# Recognizing a helix and its surroundings on tRNA adenosine deaminase

A binder for this site on tRNA adenosine deaminase from Nocardiopsaceae faced a mixed chemical surface. A helix presented histidine, glutamine and arginine beside a nonpolar patch, with charged groups at the margins. Covering such a surface displaces water from polar atoms, which then need new partners.

Target sequence: MTDLEPSDDDESGDFAAVAYREEELWDVYCLPEALSQDFPGLLHALRQQPSISGAIGLVSVGDDFFLIIRVYGRDDVSVFLSDVTASIDWQVAREVLDYLEINVPDDEDLDQVLPAGDLSILADLGMDEMELGALAGDLDLYPDEVLASISERLGFQQAFQRALDGMG

Starting minibinder, 78 residues: MKIERAKEIAKKVEKYIKSKGIDVFVKVEEKEGEYYLYVGPDEEYAPPFYLDDDEDYPPLYIAFYKGGEKRFFEYNLN

Here is the predicted structure of the unmutated complex.
């Protein structure tokens, strides 16, 4: 009963946050942490939100990957998954790939580390696909650090940090 | 979704939030065949939350400001 590794930092900081902008002010709050593991639930929660300009889901899972989900005007959804290989260990990442209609080959994807989805998902907010791609590919950054950098670039760093601090 | 179901949801949400000690305004509105639940401290400051037409409706995640504080609720319809 003692051969398991001690504390596992991989799950520290798991979260699912919602960011939206009304009248040039950003607001951020966290959804229940369990939604970080529930892609259909994330889509449901984001589609409920009142912002016409689109609600942005910012999801960090373990030290492994992050998701960005955007809902535009209730009708359109865009998704960015930072690392396709996350689907090996995480059902939520497999759910994202299924949503994107990307095949999940058994062993062939084990050798590939690449993002999936819409690399330009934040371009209208000022972060083009080159910037997002560089952040997602930066091996020195954990997923939550990437999302924090995004919040700074887009102008909601304080609201983002307050929402995460409120998780306790 | 039918208007009767939407009104039932509104009553349940209002009762739930009030049970937490928070006075709340809740109203249903239809726009183009879709239903929205307005929830907030009063009618002027009650943002609309979209009600999905799914019969196995997942939880409602509702957030609004009251007294300068962000209030967050998760309400399970089932």
């Amino acid at each position: 009963m003692t051969d398991l590794e001690p504390s596992d930092d991989d799950e520290s900081g798991d979260f699912a946050a919602v960011a939206y902008r009304e009248e040039e002010l950003w607001d951020v709050y966290c959804l229940p942490e369990a939604l970080s593991q529930d892609f259909p639930g994330l889509l449901h929660a984001l589609r409920q939100q009142p912002s016409i300009s689109g609600a942005i889901g910012l999801v960090s899972v373990g030290d492994d990957f992050f998701l960005i989900i955007r809902v535009y005007g209730r009708d359109d959804v865009s998704v960015f998954l930072s690392d396709v290989t996350a689907s090996i260990d995480w059902q939520v990442a497999r759910e994202v790939l299924d949503y994107l209609e990307i095949n999940v080959p058994d062993d062939e994807d084990l050798d590939q580390v690449l993002p999936a989805g819409d690399l330009s998902i934040l371009a209208d907010l000022g972060m083009d696909e080159m910037e997002l791609g560089a952040l997602a590919g930066d091996l020195d950054l954990y997923p939550d650090e990437v999302l924090a950098s995004i919040s700074e670039r887009l102008g909601f760093q304080q609201a983002f940090q307050r929402a995460l601090d409120g998780m306790g | 979704m039918k208007i009767e179901r939407a009104k039932e949801i509104a009553k349940k949400v209002e009762k739930y939030i009030k049970s937490k000690g928070i006075d709340v305004f809740v109203k249903v509105e239809e726009k183009e065949g879709e239903y929205y639940l307005y929830v907030g401290p009063d009618e002027e400051y009650a943002p609309p939350f979209y009600l999905d037409d799914d019969e196995d409706y997942p939880p409602l995640y509702i957030a609004f400001y009251k007294g300068g504080e962000k209030r967050f609720f998760e309400y399970n319809l089932n």

All structures were predicted, and each effect reflects a model's interface score rather than a measurement.

In the starting design, binder strand 3 lay against target Arg47, Gln48 and Pro50. Strand 4 hydrogen-bonded to target His44, Gln48 and Gln49 and covered the nonpolar patch, while strand 5 reached target Asp27, Tyr29 and Pro32. Each variant was made from, and compared with, the best design so far, called the reference.

## Pro59Tyr

Pro59Tyr, in strand 4, left predicted binding about the same and was not retained. Both residues hydrogen-bonded to target His44 and Gln48 through the backbone, which may explain the indifference to the side chain. New contacts between binder Tyr57 and target Asp38 brought no evident benefit.

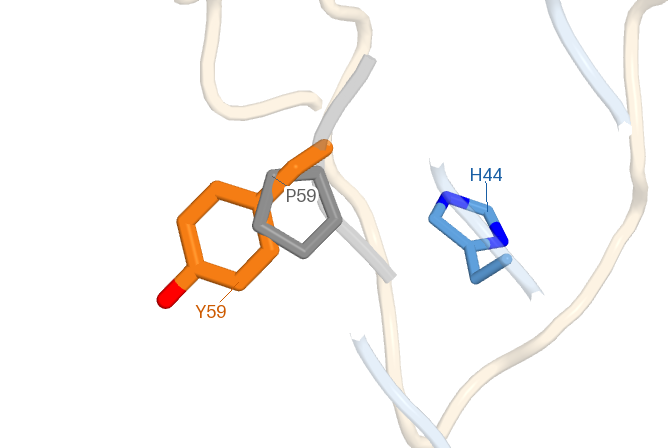
Pro59Tyr is shown near target His44, with the old side chain gray, the new one orange and the target blue. The close-ups each come from a single predicted structure, whose polar contacts are dashed; some don't hold up in repeat predictions, and the text doesn't count them.

## Leu60Tyr

With Leu60Tyr, also in strand 4, computed binding went down. The leucine had only grazed target Gln48, yet the variant could not be placed reliably on the target. Leu60 may support the binder's own structure, since its contacts did not explain the loss.

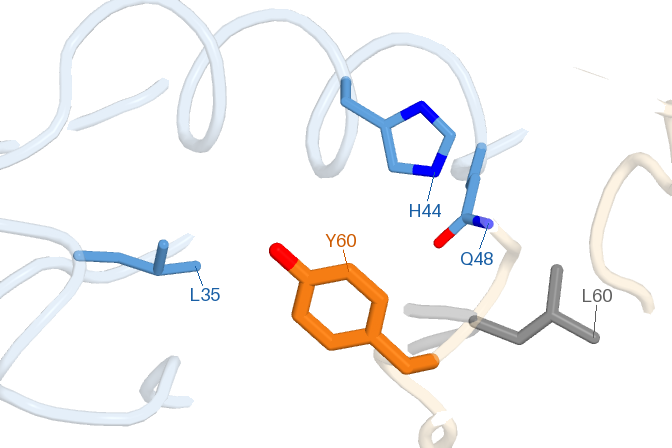
Leu60Tyr is shown with target Leu35, His44 and Gln48.

## Phe49Gln, Pro58Ala, Pro59Tyr and Tyr65Asn

The variant combining Phe49Gln, Pro58Ala, Pro59Tyr and Tyr65Asn was inferior by the score. In the reference, binder Phe49, Pro58 and Tyr65 had rested on target Pro50, His44 and Asp27, respectively. Removing these rings plausibly cost packing, but the new arrangement was uncertain and no single edit could be blamed.

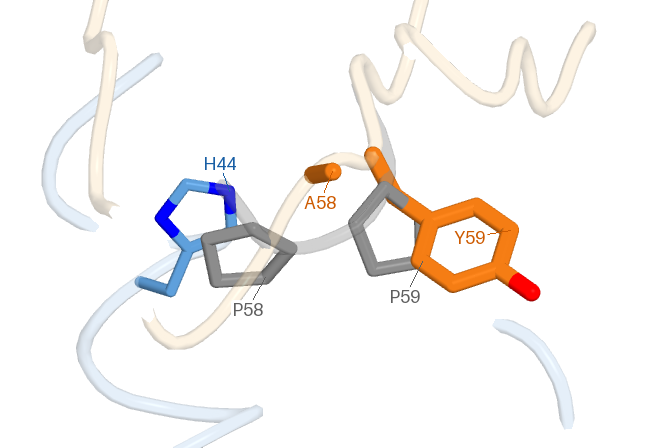
Pro59Tyr and Pro58Ala appear with target His44.

## Pro47Ile, Phe49Trp, Leu60Phe and Lys70Thr

Predicted affinity fell with Pro47Ile, Phe49Trp, Leu60Phe and Lys70Thr. Binder Pro47 and Phe49 had touched target Pro50, and Lys70 in strand 5 had formed a salt bridge to target Asp27, which neutral threonine cannot make. No dependable binding geometry emerged, leaving the cause open.

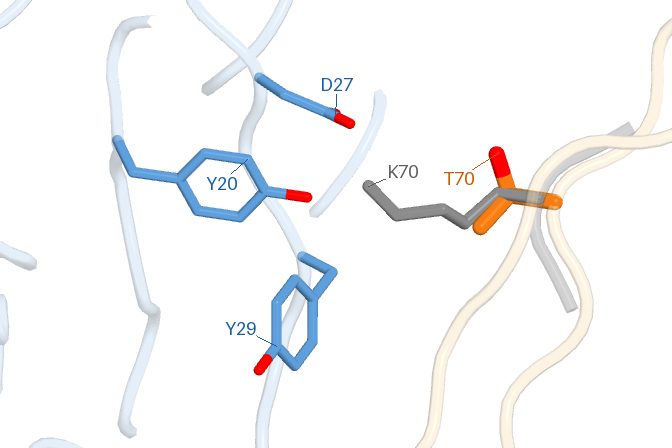
Lys70Thr is shown with target Tyr20, Asp27 and Tyr29, with the variant superimposed on the reference pose.

## Tyr50Trp and Leu60Phe

Tyr50Trp with Leu60Phe ranked far worse. In strand 3, Tyr50 had lain against target Arg47 and Gln48, sharing a backbone-to-backbone hydrogen bond with the latter. The variant's position was unresolved; the bulkier indole, the loss of Leu60 or both may have disturbed the fit.

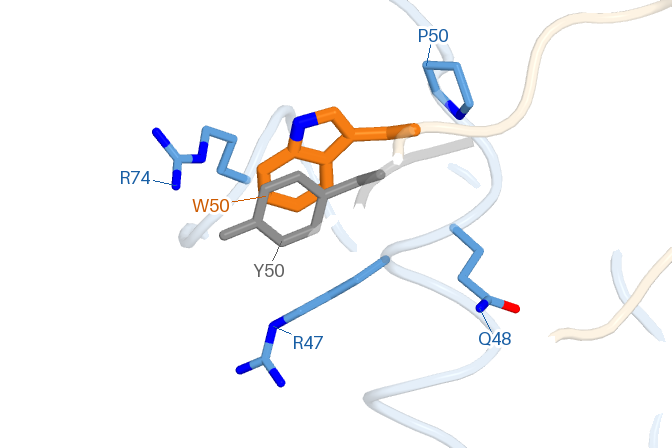
Tyr50Trp appears with target Arg47, Gln48, Pro50 and Arg74.

## Phe49Trp, Tyr50Leu, Leu60Gly and Phe72Leu

Predicted binding was far weaker after Phe49Trp, Tyr50Leu, Leu60Gly and Phe72Leu. The edits replaced two strand 3 rings beside target Arg47, Gln48 and Pro50, and a strand 5 ring on target Tyr29 and Pro32. Glycine also tends to destabilize strands. Any of these could explain why no reliable complex was modelled.

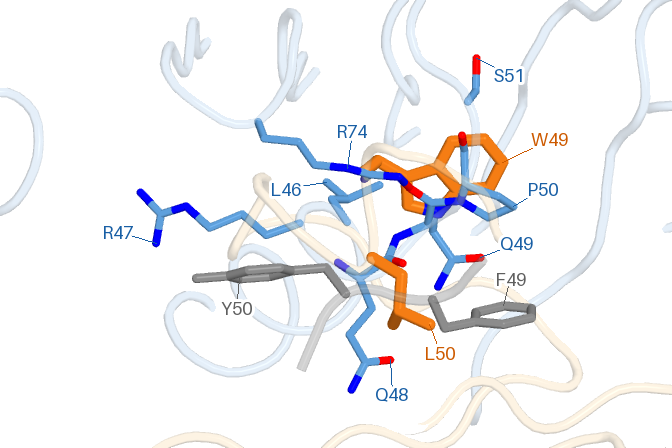
Tyr50Leu and Phe49Trp are overlaid on the reference pose, with target Leu46 through Ser51 and Arg74.

## Asp52Tyr and Pro59Tyr

With Asp52Tyr and Pro59Tyr, predicted affinity rose sharply, and this variant became the reference. Loop residue Asp52 had scarcely reached target His44. Tyr52 packed against target His44 and Arg47 and hydrogen-bonded to the histidine's side chain and backbone. Tyrosine suits such a surface because it offers both a flat ring and a hydroxyl.

Since Pro59Tyr alone had been neutral, Asp52Tyr probably drove the gain, although the two may have cooperated. Elsewhere, binder Tyr57 gained hydrogen bonds to target Asp38 and Gly41, and binder Tyr65 lost its bond to target Asp27.

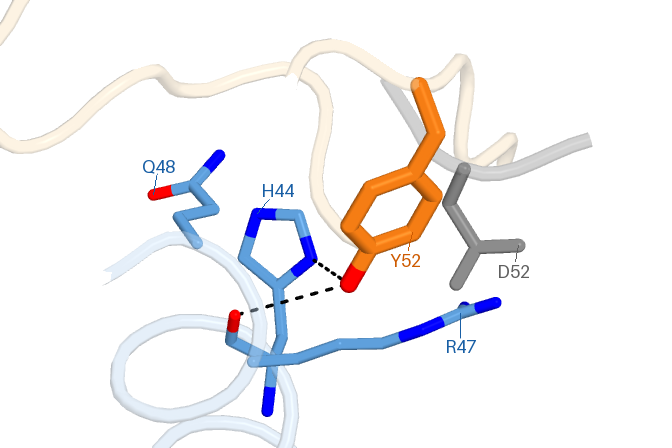
Asp52Tyr is shown with target His44, Arg47 and Gln48.

## Pro48Ala and Tyr61Ser

Pro48Ala with Tyr61Ser was far inferior by the score. Binder Pro48 had touched target Pro50, while Tyr61 in strand 4 had covered the target's nonpolar patch of Leu31, Pro32, Leu35 and Ala45. Serine is too small to span that patch, a likely reason for the loss, although Pro48Ala came with it and the variant's placement was doubtful.

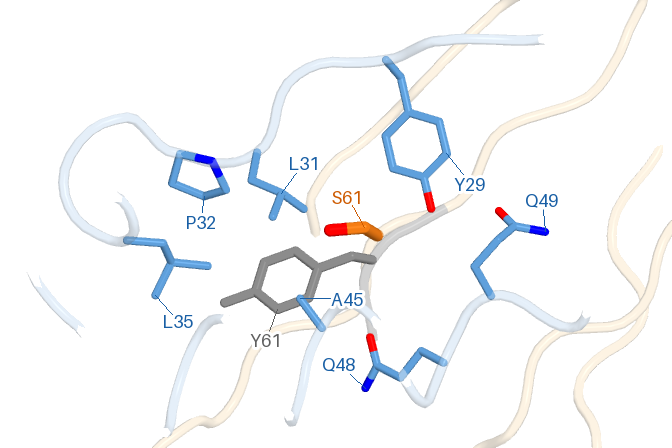
Tyr61Ser appears among target residues including Leu31, Pro32, Leu35 and Ala45.

## Tyr57Ser, Ala63Arg, Gly68Ala and Phe72Tyr

Computed binding went down steeply with Tyr57Ser, Ala63Arg, Gly68Ala and Phe72Tyr. Loop residue 57 kept target His44 but gave up Asp38, Pro40 and Gly41. Binder Tyr72 no longer met target Tyr29, and packing on target Pro50 and Arg74 diminished. New hydrogen bonds from binder Arg63 to target Tyr29 and Gln49 apparently did not compensate.

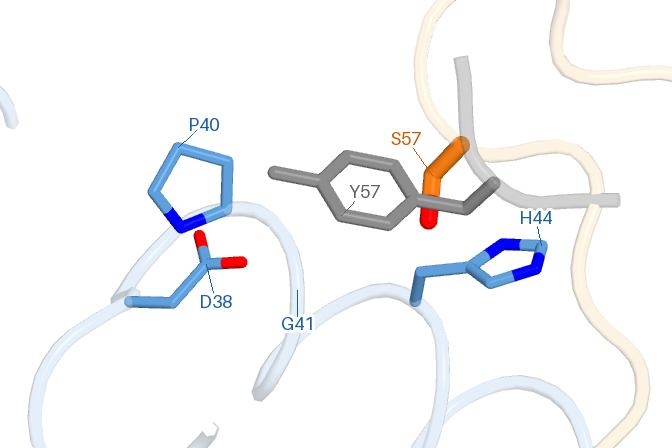
Tyr57Ser is shown with target Asp38, Pro40, Gly41 and His44.

## Tyr65Glu

Tyr65Glu was superior by the score and was carried forward. This strand 4 tyrosine had by then only brushed target Asp27 and Arg162, whereas glutamate formed a salt bridge with Arg162. Exchanging a poorly engaged ring for a complementary charge probably accounted for the gain.

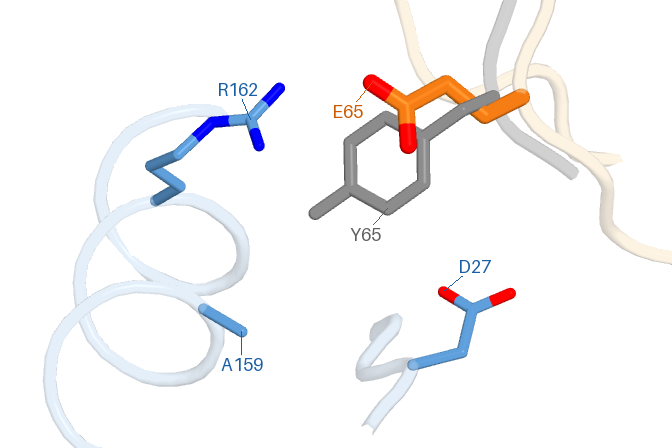
Tyr65Glu appears with target Asp27, Ala159 and Arg162.

## Leu60Ser, Gly68Tyr, Glu74Thr and Asn76Tyr

Together, Leu60Ser, Gly68Tyr, Glu74Thr and Asn76Tyr ranked far worse. Only Gly68, in a loop, had made a firm contact, a backbone hydrogen bond to target Arg162. The variant had no well-defined binding mode, like every other that replaced Leu60, which suggested a structural role for that leucine.

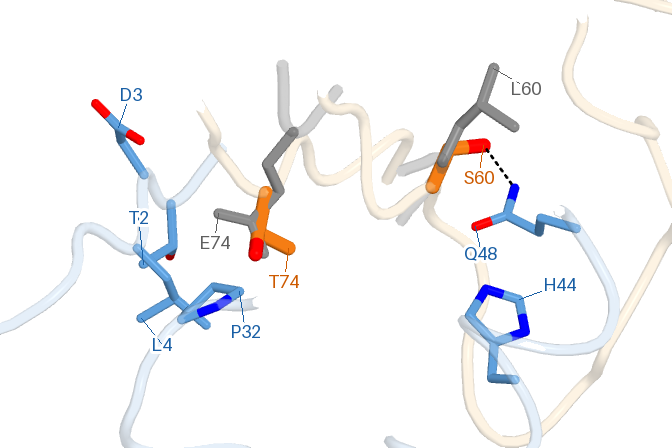
Leu60Ser and Glu74Thr are shown with target residues including Pro32, His44 and Gln48.

## Phe49Leu, Tyr57Asn, Ala63His and Lys66Ala

Predicted binding was stronger with Phe49Leu, Tyr57Asn, Ala63His and Lys66Ala, and all four entered the reference. In strand 4, Ala63 had touched only target Tyr29; His63 also reached target Tyr20 and hydrogen-bonded to Gln49, as a polar aromatic ring can. Binder Leu49 met target Gln48 instead of Gln49 and Pro50, binder Tyr36 took up packing on Pro50, and position 66 remained without a lasting contact.

Like serine before it, Asn57 surrendered target Asp38, Pro40 and Gly41, so those contacts appeared dispensable here. His63 was a plausible contributor to the gain but was not tested alone.

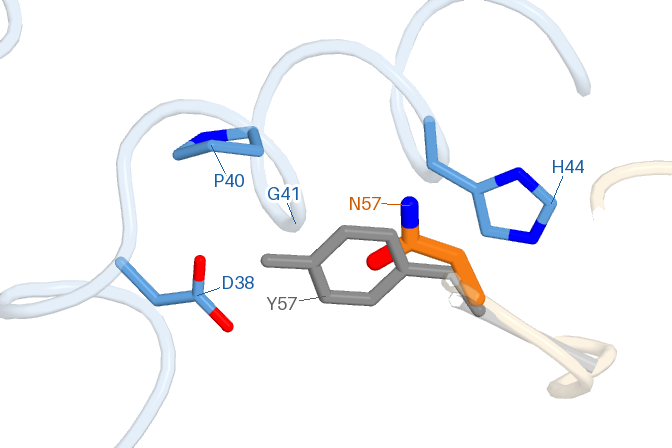
Tyr57Asn appears with target Asp38, Pro40, Gly41 and His44.

## Asp54Thr and Glu74Phe

After Asp54Thr and Glu74Phe, predicted affinity fell sharply. Phe74 in strand 5 settled against target Pro32, which glutamate had hardly reached, but loop residue 54 left target His44. Binder Tyr52 lost its bond to the His44 backbone, and binder Glu65 and Gly68 lost theirs to target Arg162. These scattered losses seemingly outweighed the added packing.

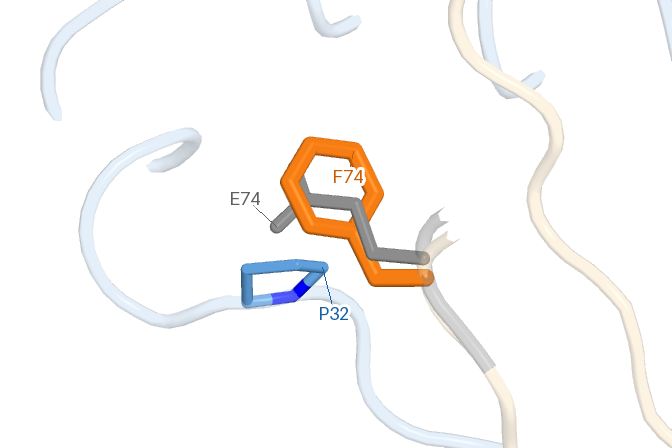
Glu74Phe is shown with target Pro32.

## Tyr50Gln and Gly68Tyr

Computed binding was essentially unchanged by Tyr50Gln and Gly68Tyr, so the reference stood. Binder positions 50 and 68 kept their backbone hydrogen bonds to target Gln48 and Arg162, respectively, although Gln50 no longer touched target Pro50. Both positions may act mainly through the main chain.

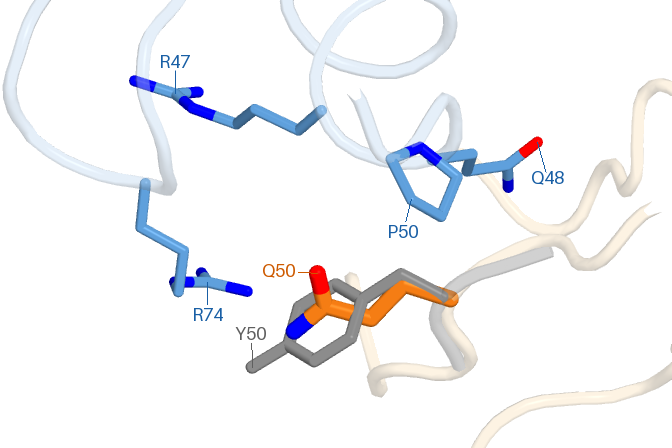
Tyr50Gln appears with target Arg47, Gln48, Pro50 and Arg74.

## Tyr61Ile and Glu65Asn

Tyr61Ile with Glu65Asn made predicted binding far weaker. Ile61 retained only Ala45 of the target's nonpolar patch, and neutral Asn65 lost the salt bridge to target Arg162. Binder Tyr52 also disengaged from target His44. Hydrophobicity alone seemed insufficient at position 61, although the two edits were not separated.

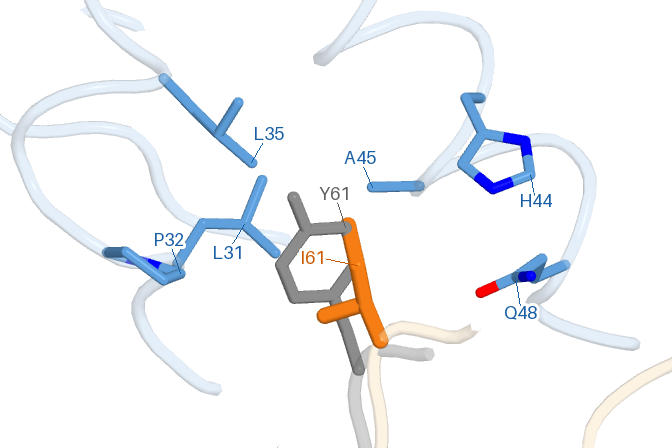
Tyr61Ile is shown with target Leu31, Pro32, Leu35, His44, Ala45 and Gln48.

## The final design

The best design carried Phe49Leu, Asp52Tyr, Tyr57Asn, Pro59Tyr, Ala63His, Tyr65Glu and Lys66Ala. It ranked far better than the start, and its interface was predicted with confidence.

Final sequence: MKIERAKEIAKKVEKYIKSKGIDVFVKVEEKEGEYYLYVGPDEEYAPPLYLYDDEDNPYLYIHFEAGGEKRFFEYNLN

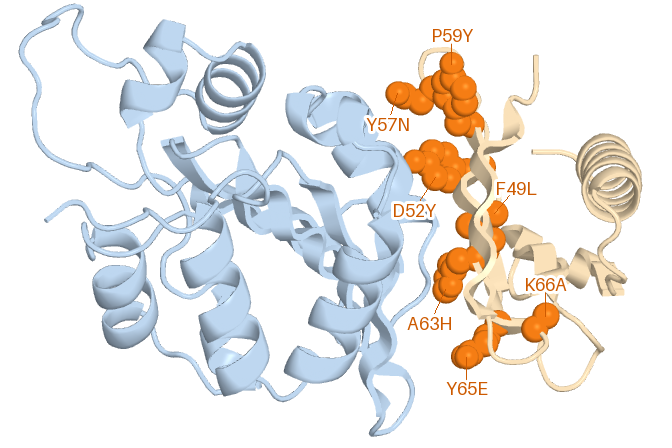
The final complex is shown with the target pale blue, the binder pale orange and side chains that differ from the start as orange spheres.

## What the target asked of a binder

The predictions favored a broad aromatic side chain at binder position 61 over the nonpolar patch, a tyrosine at 52 against target His44 and Arg47, and a carboxylate at 65 facing target Arg162. On weaker evidence from combined edits, they also favored histidine at 63 beside target Tyr20 and Tyr29, aspartate at 54 against target His44, lysine at 70 opposite target Asp27 and phenylalanine at 72 on target Tyr29 and Pro32.

Binder positions 50, 57, 59 and 68 supplied backbone hydrogen bonds and accepted some side-chain changes. The predictions disfavored variants that shrank Tyr61, neutralized Glu65 or gained peripheral packing while losing bonds to target His44 and Arg162. They also disfavored every variant that replaced binder Leu60, despite its slight contact with the target.